The starting design was a 115-residue nanobody (VHH) modelled against a largely helical surface of a DUF1871 domain-containing protein from Microbacterium. All structures and effects on binding described here came from computational prediction, and none was measured.

Target sequence: MQTSSPPRSLSPAALRVRAILWEWDPIGVRDIGDGWPDDEYDDLIIPILEALASGPALDELAADLRTVIEVDYGLPSPDGCHDVAALLLRLGD

Starting design: QLQLVESGGGLVQAGGSMRLSCAASRNISLLYSGWHRQAPGKQRELVAKILVKGTDYADSVKGRFTISRDNTKNTVYLQMNSLKVEDTAVYYCAAYDSSTREYYWGQGTQVTVSS

The predicted pose of the binder on its target:
Amino acid sequence: MQTSSPPRSLSPAALRVRAILWEWDPIGVRDIGDGWPDDEYDDLIIPILEALASGPALDELAADLRTVIEVDYGLPSPDGCHDVAALLLRLGD
Amino acid sequence: QLQLVESGGGLVQAGGSMRLSCAASRNISLLYSGWHRQAPGKQRELVAKILVKGTDYADSVKGRFTISRDNTKNTVYLQMNSLKVEDTAVYYCAAYDSSTREYYWGQGTQVTVSS
């Protein structure tokens, strides 16, 4: 017998982070075509929320996001890290 | 200027367990970090690393060691079980600070496994 993980239930903040990441799309999965899940970046949501709780500077958060793409995904430096960091910082209502 | 401070080392009998801690001076939830070790007369070697997307281990410690972190405390842990005399080394915490593009290292903590 195998049980799956509980259904994912995202807080409003987590849903906003997901939407920002999907729009940013640093891997470029939206351009590949149909069939790609809209949860491709979901592993980043909790770490980003934890980083935001620390009150990071814009440049620090932007650099951290760049490095996640470079190191965790093994890709070239993405565009838009500062813009994404600015949007994320504004989520603190 | 990321600062890392290791703690938790000491003397333990073979077969025993020990947990190392590494307190960081800033949030590390998005950073690459890990544990390395250096035994006398040997090169420093990676033991375990933790990334946003997962963890990885040296073959010699797989199944015995677990890396984890508590991002609310800016702390990385290494749980070491089924310790062997060969695990005797100074253990160093390391993290890559994205803003400076540099690795930072703690001062190290000695782990000694007696038979």

Residues are numbered sequentially along each chain, without an antibody scheme. In CDR1, Leu30 lay against a mostly nonpolar target patch around Pro47, Ile48 and Ala51, with Arg26, Asn27 and Ser29 making contacts nearby. In CDR2, Val52 rested on target Leu44 and Pro47, and Lys53 paired with target Asp43. CDR3 met target Thr67 through Tyr96 and Ser98, while framework Asn71 hydrogen-bonded to target Glu50. Each trial modified the current lead, initially this design.

## Trial 1: L30G

With L30G in CDR1, predicted binding fell sharply. Leu30 had contacted target Pro47, Ile48, Ala51, Asp64 and Val68, and the variant could not be placed reliably. Glycine probably left this patch uncovered and loosened the loop.

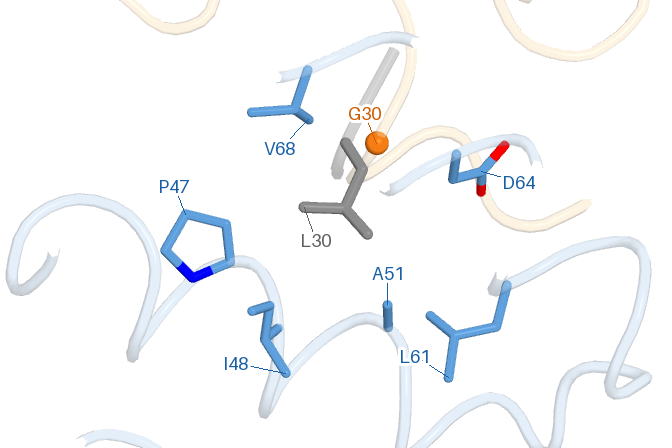
L30G is overlaid on the earlier pose, with the old side chain gray, the new residue orange and target residues, including Pro47, Ile48 and Ala51, blue. Dashes in these pictures mark polar contacts in a single prediction; the discussion ignores those that don't recur across predictions.

## Trial 2: N27S

The N27S variant was predicted to bind far less avidly than the current lead. Asn27 of CDR1 had rested against target Ala51 and Ser54. The shorter serine may not have reached them, although no dependable pose emerged to confirm this.

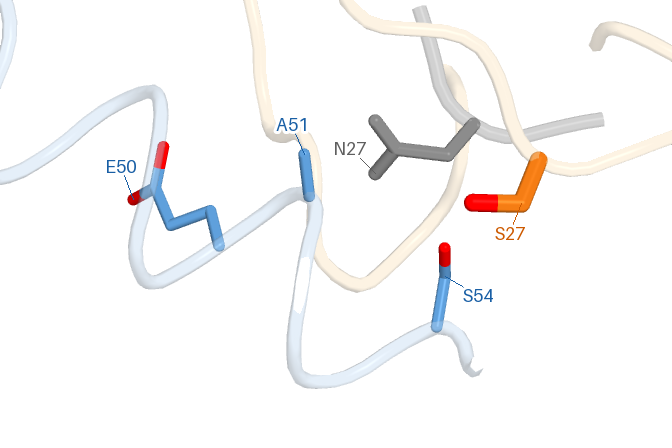
N27S is overlaid on the earlier pose beside target Glu50, Ala51 and Ser54.

## Trial 3: L31H+L51I

L31H+L51I yielded a binder expected to grip the target less firmly. Leu31 of CDR1 had grazed target Asp64, and Leu51 of CDR2 had leaned on target Asp72. The variant's placement was uncertain, and the effects of the polar histidine and the β-branched isoleucine could not be separated.

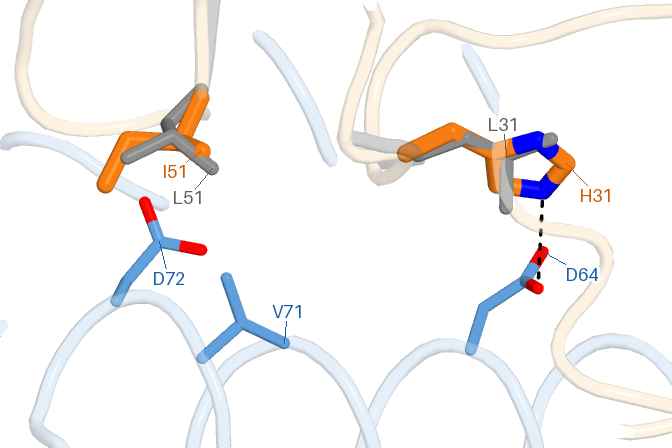
L31H+L51I is shown with target Asp64, Val71 and Asp72.

## Trial 4: R101Y

When R101Y was made in CDR3, computed binding dropped steeply. Arg101 had sat near target Arg66, so removing its charge might have relieved repulsion, yet no convincing complex formed. The flexible, cationic side chain may have offered something on this acidic surface that tyrosine could not.

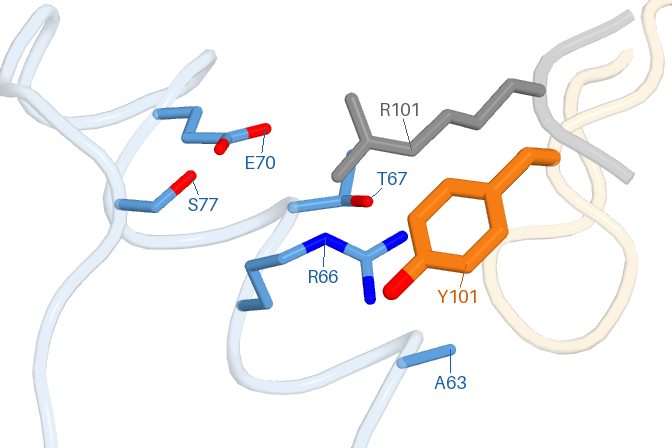
R101Y is overlaid on the earlier pose near target Arg66, Glu70 and Ser77.

## Trial 5: S29R

The S29R variant was expected to bind less avidly than the current lead. Ser29 of CDR1 had touched target Pro47 and hydrogen-bonded to the target backbone at Pro47 and Ala51. Arginine gave no reliable pose and was probably too long for so close an approach.

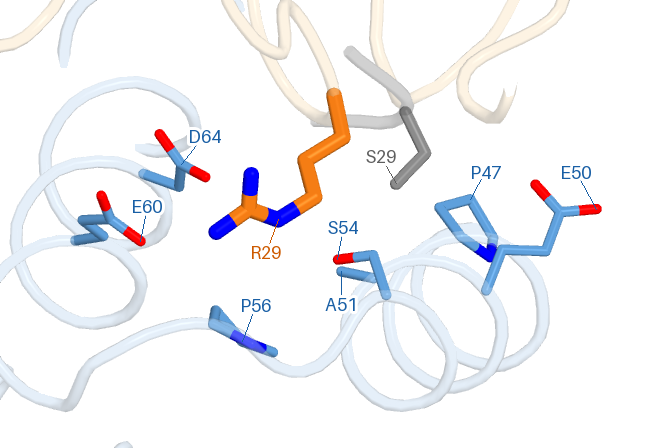
S29R is shown with target Pro47, Glu50 and Ala51.

## Trial 6: S29D

S29D produced a binder modelled to hold the target far less firmly, with no settled orientation. Aspartate cannot donate a hydrogen bond as the serine hydroxyl does, and nearby target Glu50 may also have repelled it.

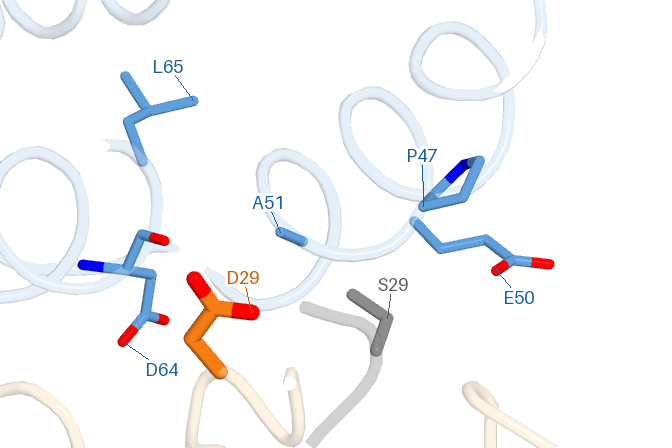
S29D is overlaid on the earlier pose beside target Pro47, Glu50 and Ala51.

## Trial 7: S29H

With S29H, predicted binding went down and the complex was poorly defined. Histidine can donate a hydrogen bond, but its ring presumably did not fit where serine had met the target backbone.

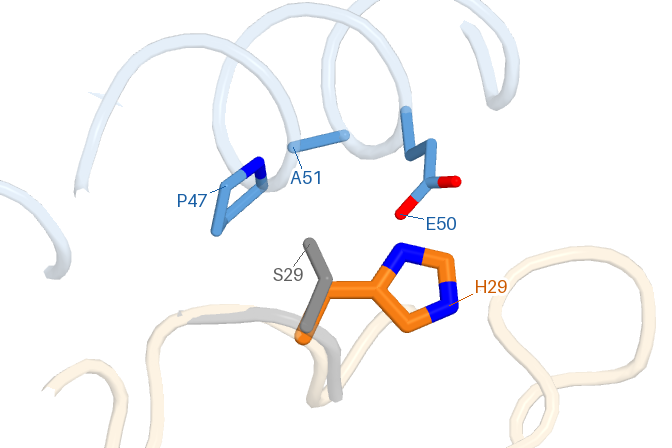
S29H is shown with target Pro47, Glu50 and Ala51.

## Trial 8: R26L+L30Y

The R26L+L30Y variant was predicted to bind much less avidly. Arg26 had formed salt bridges with target Glu60 and Asp64, which leucine cannot make, and tyrosine may have crowded the patch that binder Leu30 had covered. No trustworthy pose resulted, and neither CDR1 substitution could be blamed alone.

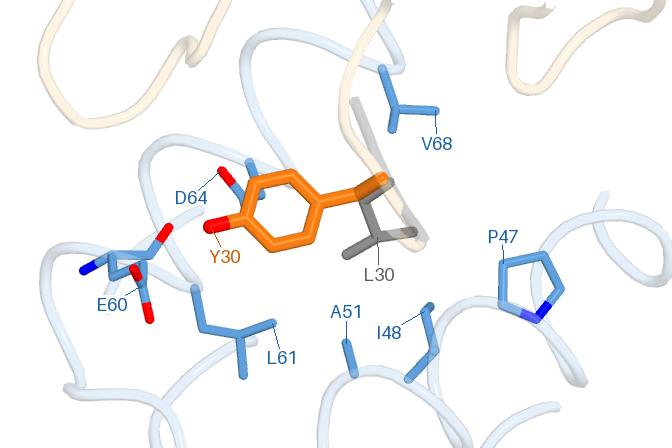
L30Y is overlaid on the earlier pose among target Pro47, Ile48, Ala51 and Asp64.

## Trial 9: S98Y

S98Y yielded a binder computed to grip far less firmly. Ser98 of CDR3 had nestled against target Ala63, Asp64 and Thr67, hydrogen-bonding to Asp64 and Thr67 and making a backbone hydrogen bond with target Arg66. Tyrosine left the binding mode unresolved, probably because its ring needed more room.

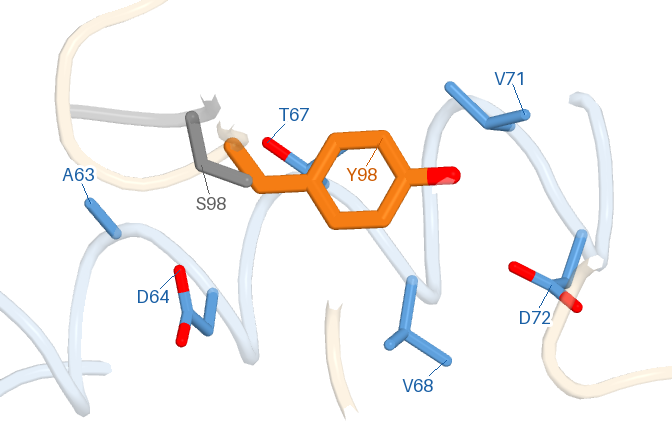
S98Y is overlaid on the earlier pose near target Ala63, Asp64 and Thr67.

## Trial 10: L31H+Y32V

When L31H+Y32V was made in CDR1, predicted binding rose. Leu31 and Tyr32 had only brushed target Asp64 and Val71, respectively. His31 now hydrogen-bonded to that aspartate, and Val32 packed against that valine, giving each a chemically matched partner. Binder Arg26 meanwhile lost its packing on target Glu60 and its salt bridge with target Asp64. Neither substitution was tested alone, and both were carried forward in the current lead.

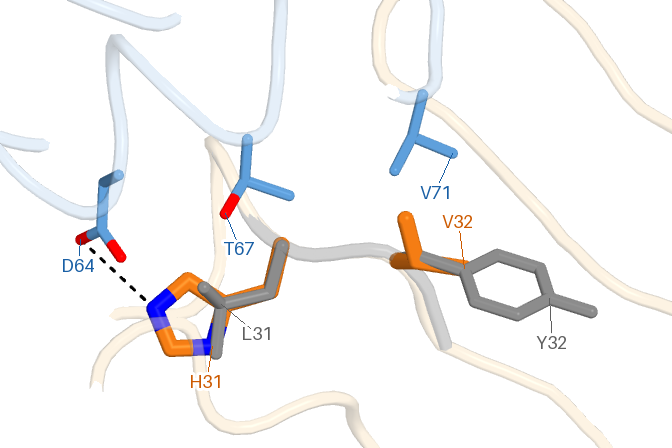
L31H+Y32V is shown with target Asp64, Thr67 and Val71.

## Trial 11: N27H+K53W

The N27H+K53W variant was expected to bind far less avidly than the current lead. Asn27 had contacted target Ala51 and Ser54, while Lys53 had formed a salt bridge with target Asp43 and lain against target Asp72 and Tyr73. The variant had no credible placement. Lost charge pairing or added bulk at either position could have been responsible.

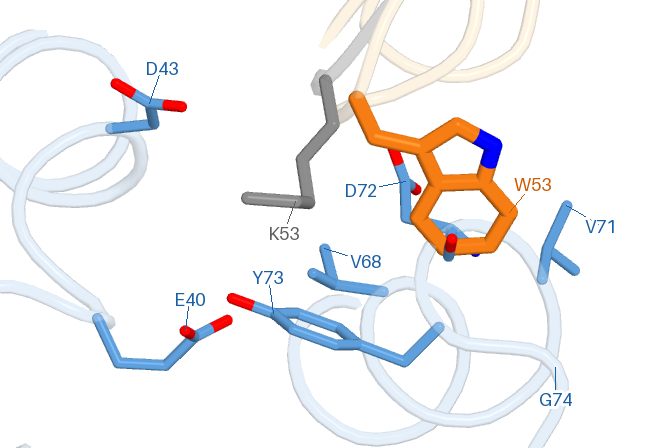
K53W is overlaid on the earlier pose near target Asp43, Asp72 and Tyr73.

## Trial 12: S29M

S29M gave a binder predicted to hold on much less firmly, without a well-defined pose. Methionine lacks the hydroxyl suited to the target backbone at Pro47 and Ala51. Together with the earlier replacements, this suggested that binder position 29 needed a small hydrogen-bond donor.

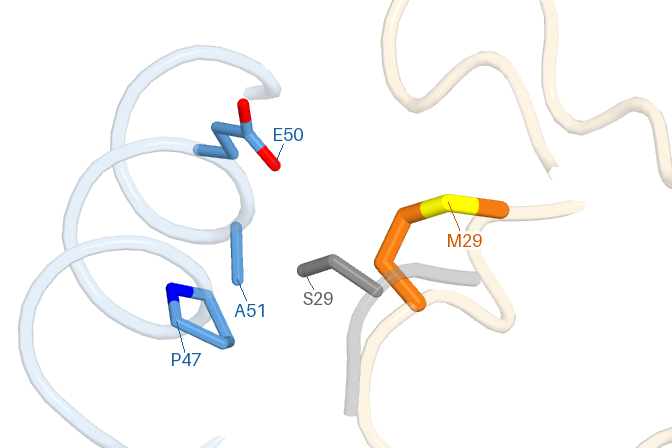
S29M is shown with target Pro47, Glu50 and Ala51.

## Trial 13: R26H

With R26H, modelled binding fell greatly and the orientation became uncertain. Arg26 had only skimmed target Glu60 in the current lead, so direct contacts did not explain the loss. Weaker long-range attraction to the acidic target was one possibility.

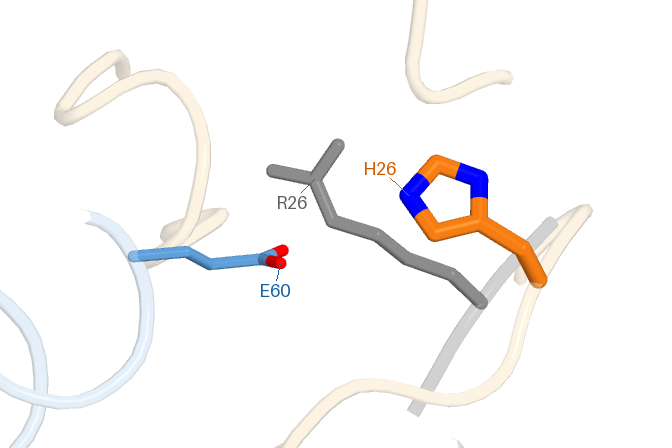
R26H is overlaid on the earlier pose beside target Glu60.

## Trial 14: L51G

The L51G variant was predicted to bind more avidly. Leu51 of CDR2 had rested on target Val71 and Asp72, whereas Gly51 scarcely reached Asp72. Binder Arg26 regained its packing on target Glu60 and its salt bridge with target Asp64, although binder Lys53 lost its backbone hydrogen bond with target Asp72. Removing nonpolar bulk beside a carboxylate may have let the binder seat more comfortably. L51G was kept in the current lead.

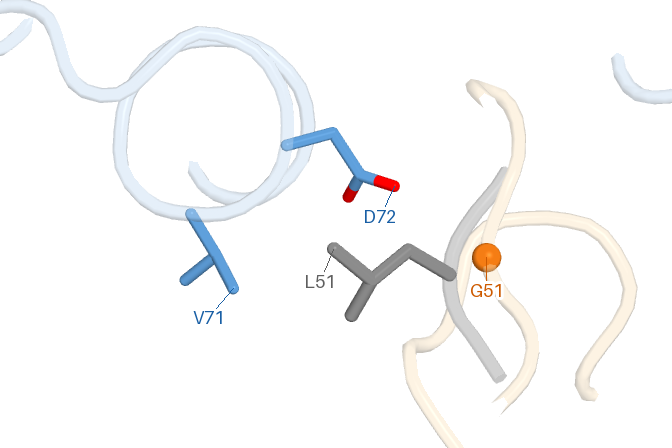
L51G is shown with target Val71 and Asp72.

## Trial 15: S33M

S33M yielded a binder expected to grip far more firmly. Neither serine nor methionine at this CDR1 position made persistent contact with the target, so the effect was presumably indirect, perhaps through packing that supported the loops. Binder Ser29 exchanged its hydrogen bond to the target Pro47 backbone for one to target Glu50, and binder Lys53 recovered its backbone bond with target Asp72. Binder Arg26 lost the contacts it had just regained. This variant became the current lead.

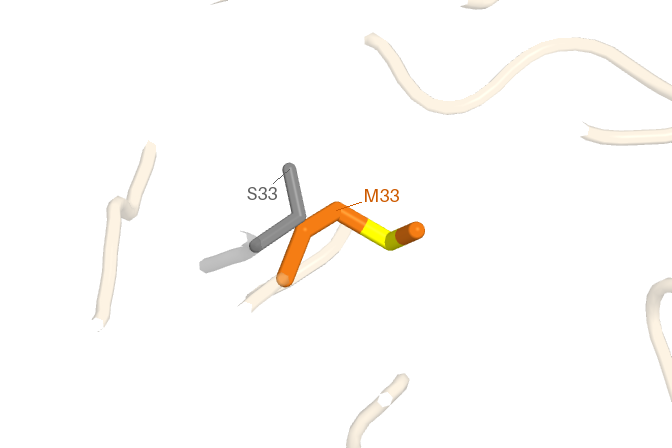
S33M is shown with no target residue close enough to be drawn.

## Trial 16: G51S+Y96V

When G51S+Y96V was made, computed binding dropped sharply. Ser51 hydrogen-bonded to target Asp72, which glycine had hardly touched, but Val96 in CDR3 lost the packing that tyrosine had made on target Thr67 and Val71. Among other shifts, binder Ser98 lost its hydrogen bond to target Asp64. Loss of the aromatic surface was a plausible cause, though the substitutions were not separated.

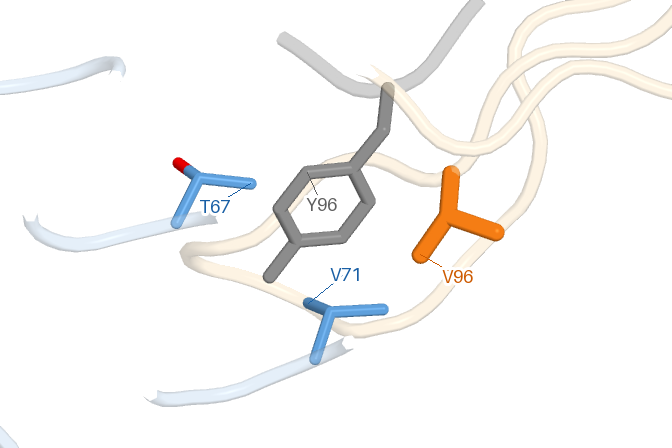
Y96V is shown with target Thr67 and Val71.

## Trial 17: L30W+S98L

The L30W+S98L variant was predicted to bind far less avidly and could not be positioned with confidence. Tryptophan may have overfilled the site of binder Leu30 at target Pro47, Ile48 and Ala51, while Leu98 lacked a hydroxyl for target Asp64 and Thr67. Either change might have sufficed.

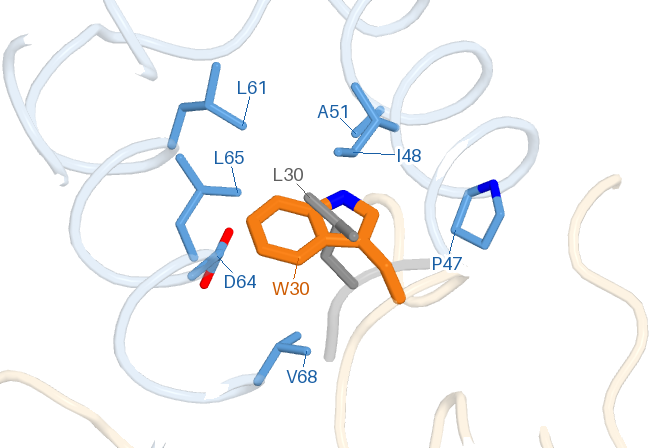
L30W is shown with target Pro47, Ile48, Ala51 and Asp64.

## Trial 18: S98Y

S98Y, now made in the updated lead, gave a binder modelled to grip much less firmly. Tyr98 lay against target Arg66, Thr67 and Glu70 and hydrogen-bonded to Glu70, but the serine's bonds with target Asp64, Arg66 and Thr67 were gone. Binder Tyr96 also lost its packing on target Thr67. The new contacts apparently did not compensate for the compact polar network they replaced.

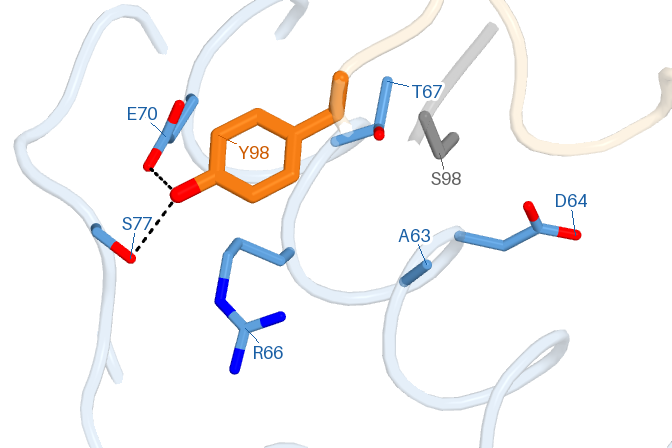
S98Y is shown with target Asp64, Arg66, Thr67 and Glu70.

## Trial 19: K53F+Y96F

With K53F+Y96F, predicted binding went down. Phe53 retained the lysine's packing and backbone hydrogen bond and also reached target Leu44, but lost the salt bridge with target Asp43. Phe96 stayed on target Thr67 but no longer met target Val71. Added nonpolar contact, including binder Val52 on target Val68, seemingly did not offset these losses, whose separate costs were unknown.

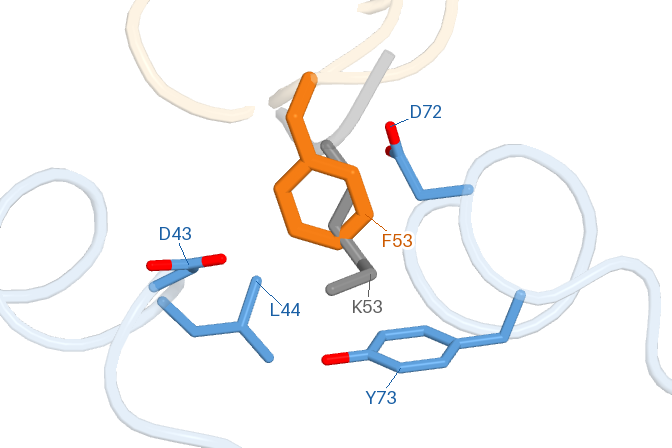
K53F is shown with target Asp43, Leu44, Asp72 and Tyr73.

## Final design and target preferences

The best design of the series carried L31H+Y32V+S33M+L51G. It had a confidently modelled interface and was predicted to bind far better than the start.

Final sequence: QLQLVESGGGLVQAGGSMRLSCAASRNISLHVMGWHRQAPGKQRELVAKIGVKGTDYADSVKGRFTISRDNTKNTVYLQMNSLKVEDTAVYYCAAYDSSTREYYWGQGTQVTVSS

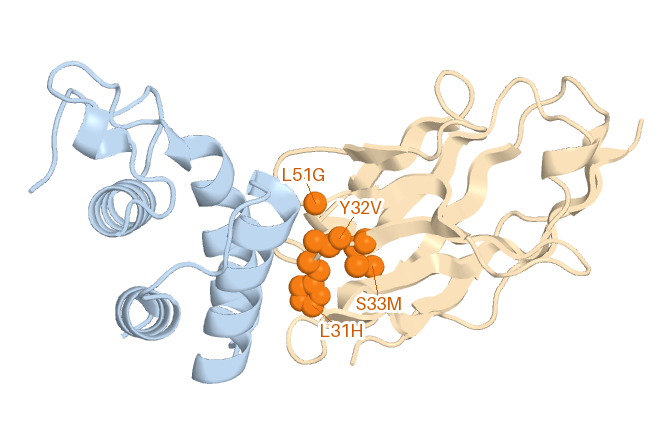
The final complex is shown with the target pale blue, the binder pale orange and the side chains that differ from the start as orange spheres.

The predictions favored compact side chains where the binder came closest to the target helices. Leu30 covered the target patch at Pro47, Ile48 and Ala51, Ser29 hydrogen-bonded to target Glu50, and Ser98 bonded to target Asp64 and Thr67. Further packing came from Val52 on target Leu44 and Pro47, Val32 on target Val71, and the aromatic Tyr96 on target Thr67 and Val71. The target's carboxylates were best matched by donors and cations: binder His31 for Asp64, binder Lys53 for Asp43 and binder Arg101 for Glu70. Glycine was preferred to leucine at binder position 51, and methionine to serine at position 33, despite little or no direct contact.

The predictions disfavored larger side chains at binder positions 29 and 98, an acid at 29, and removal of the Leu30 side chain. The tested replacements of binder Arg26, Asn27 and Arg101 were also costly, even though the first two made no steady contact in the final model. Aromatics at binder positions 30 and 53 and a small residue at 96 appeared unfavorable as well, but that evidence came only from paired substitutions.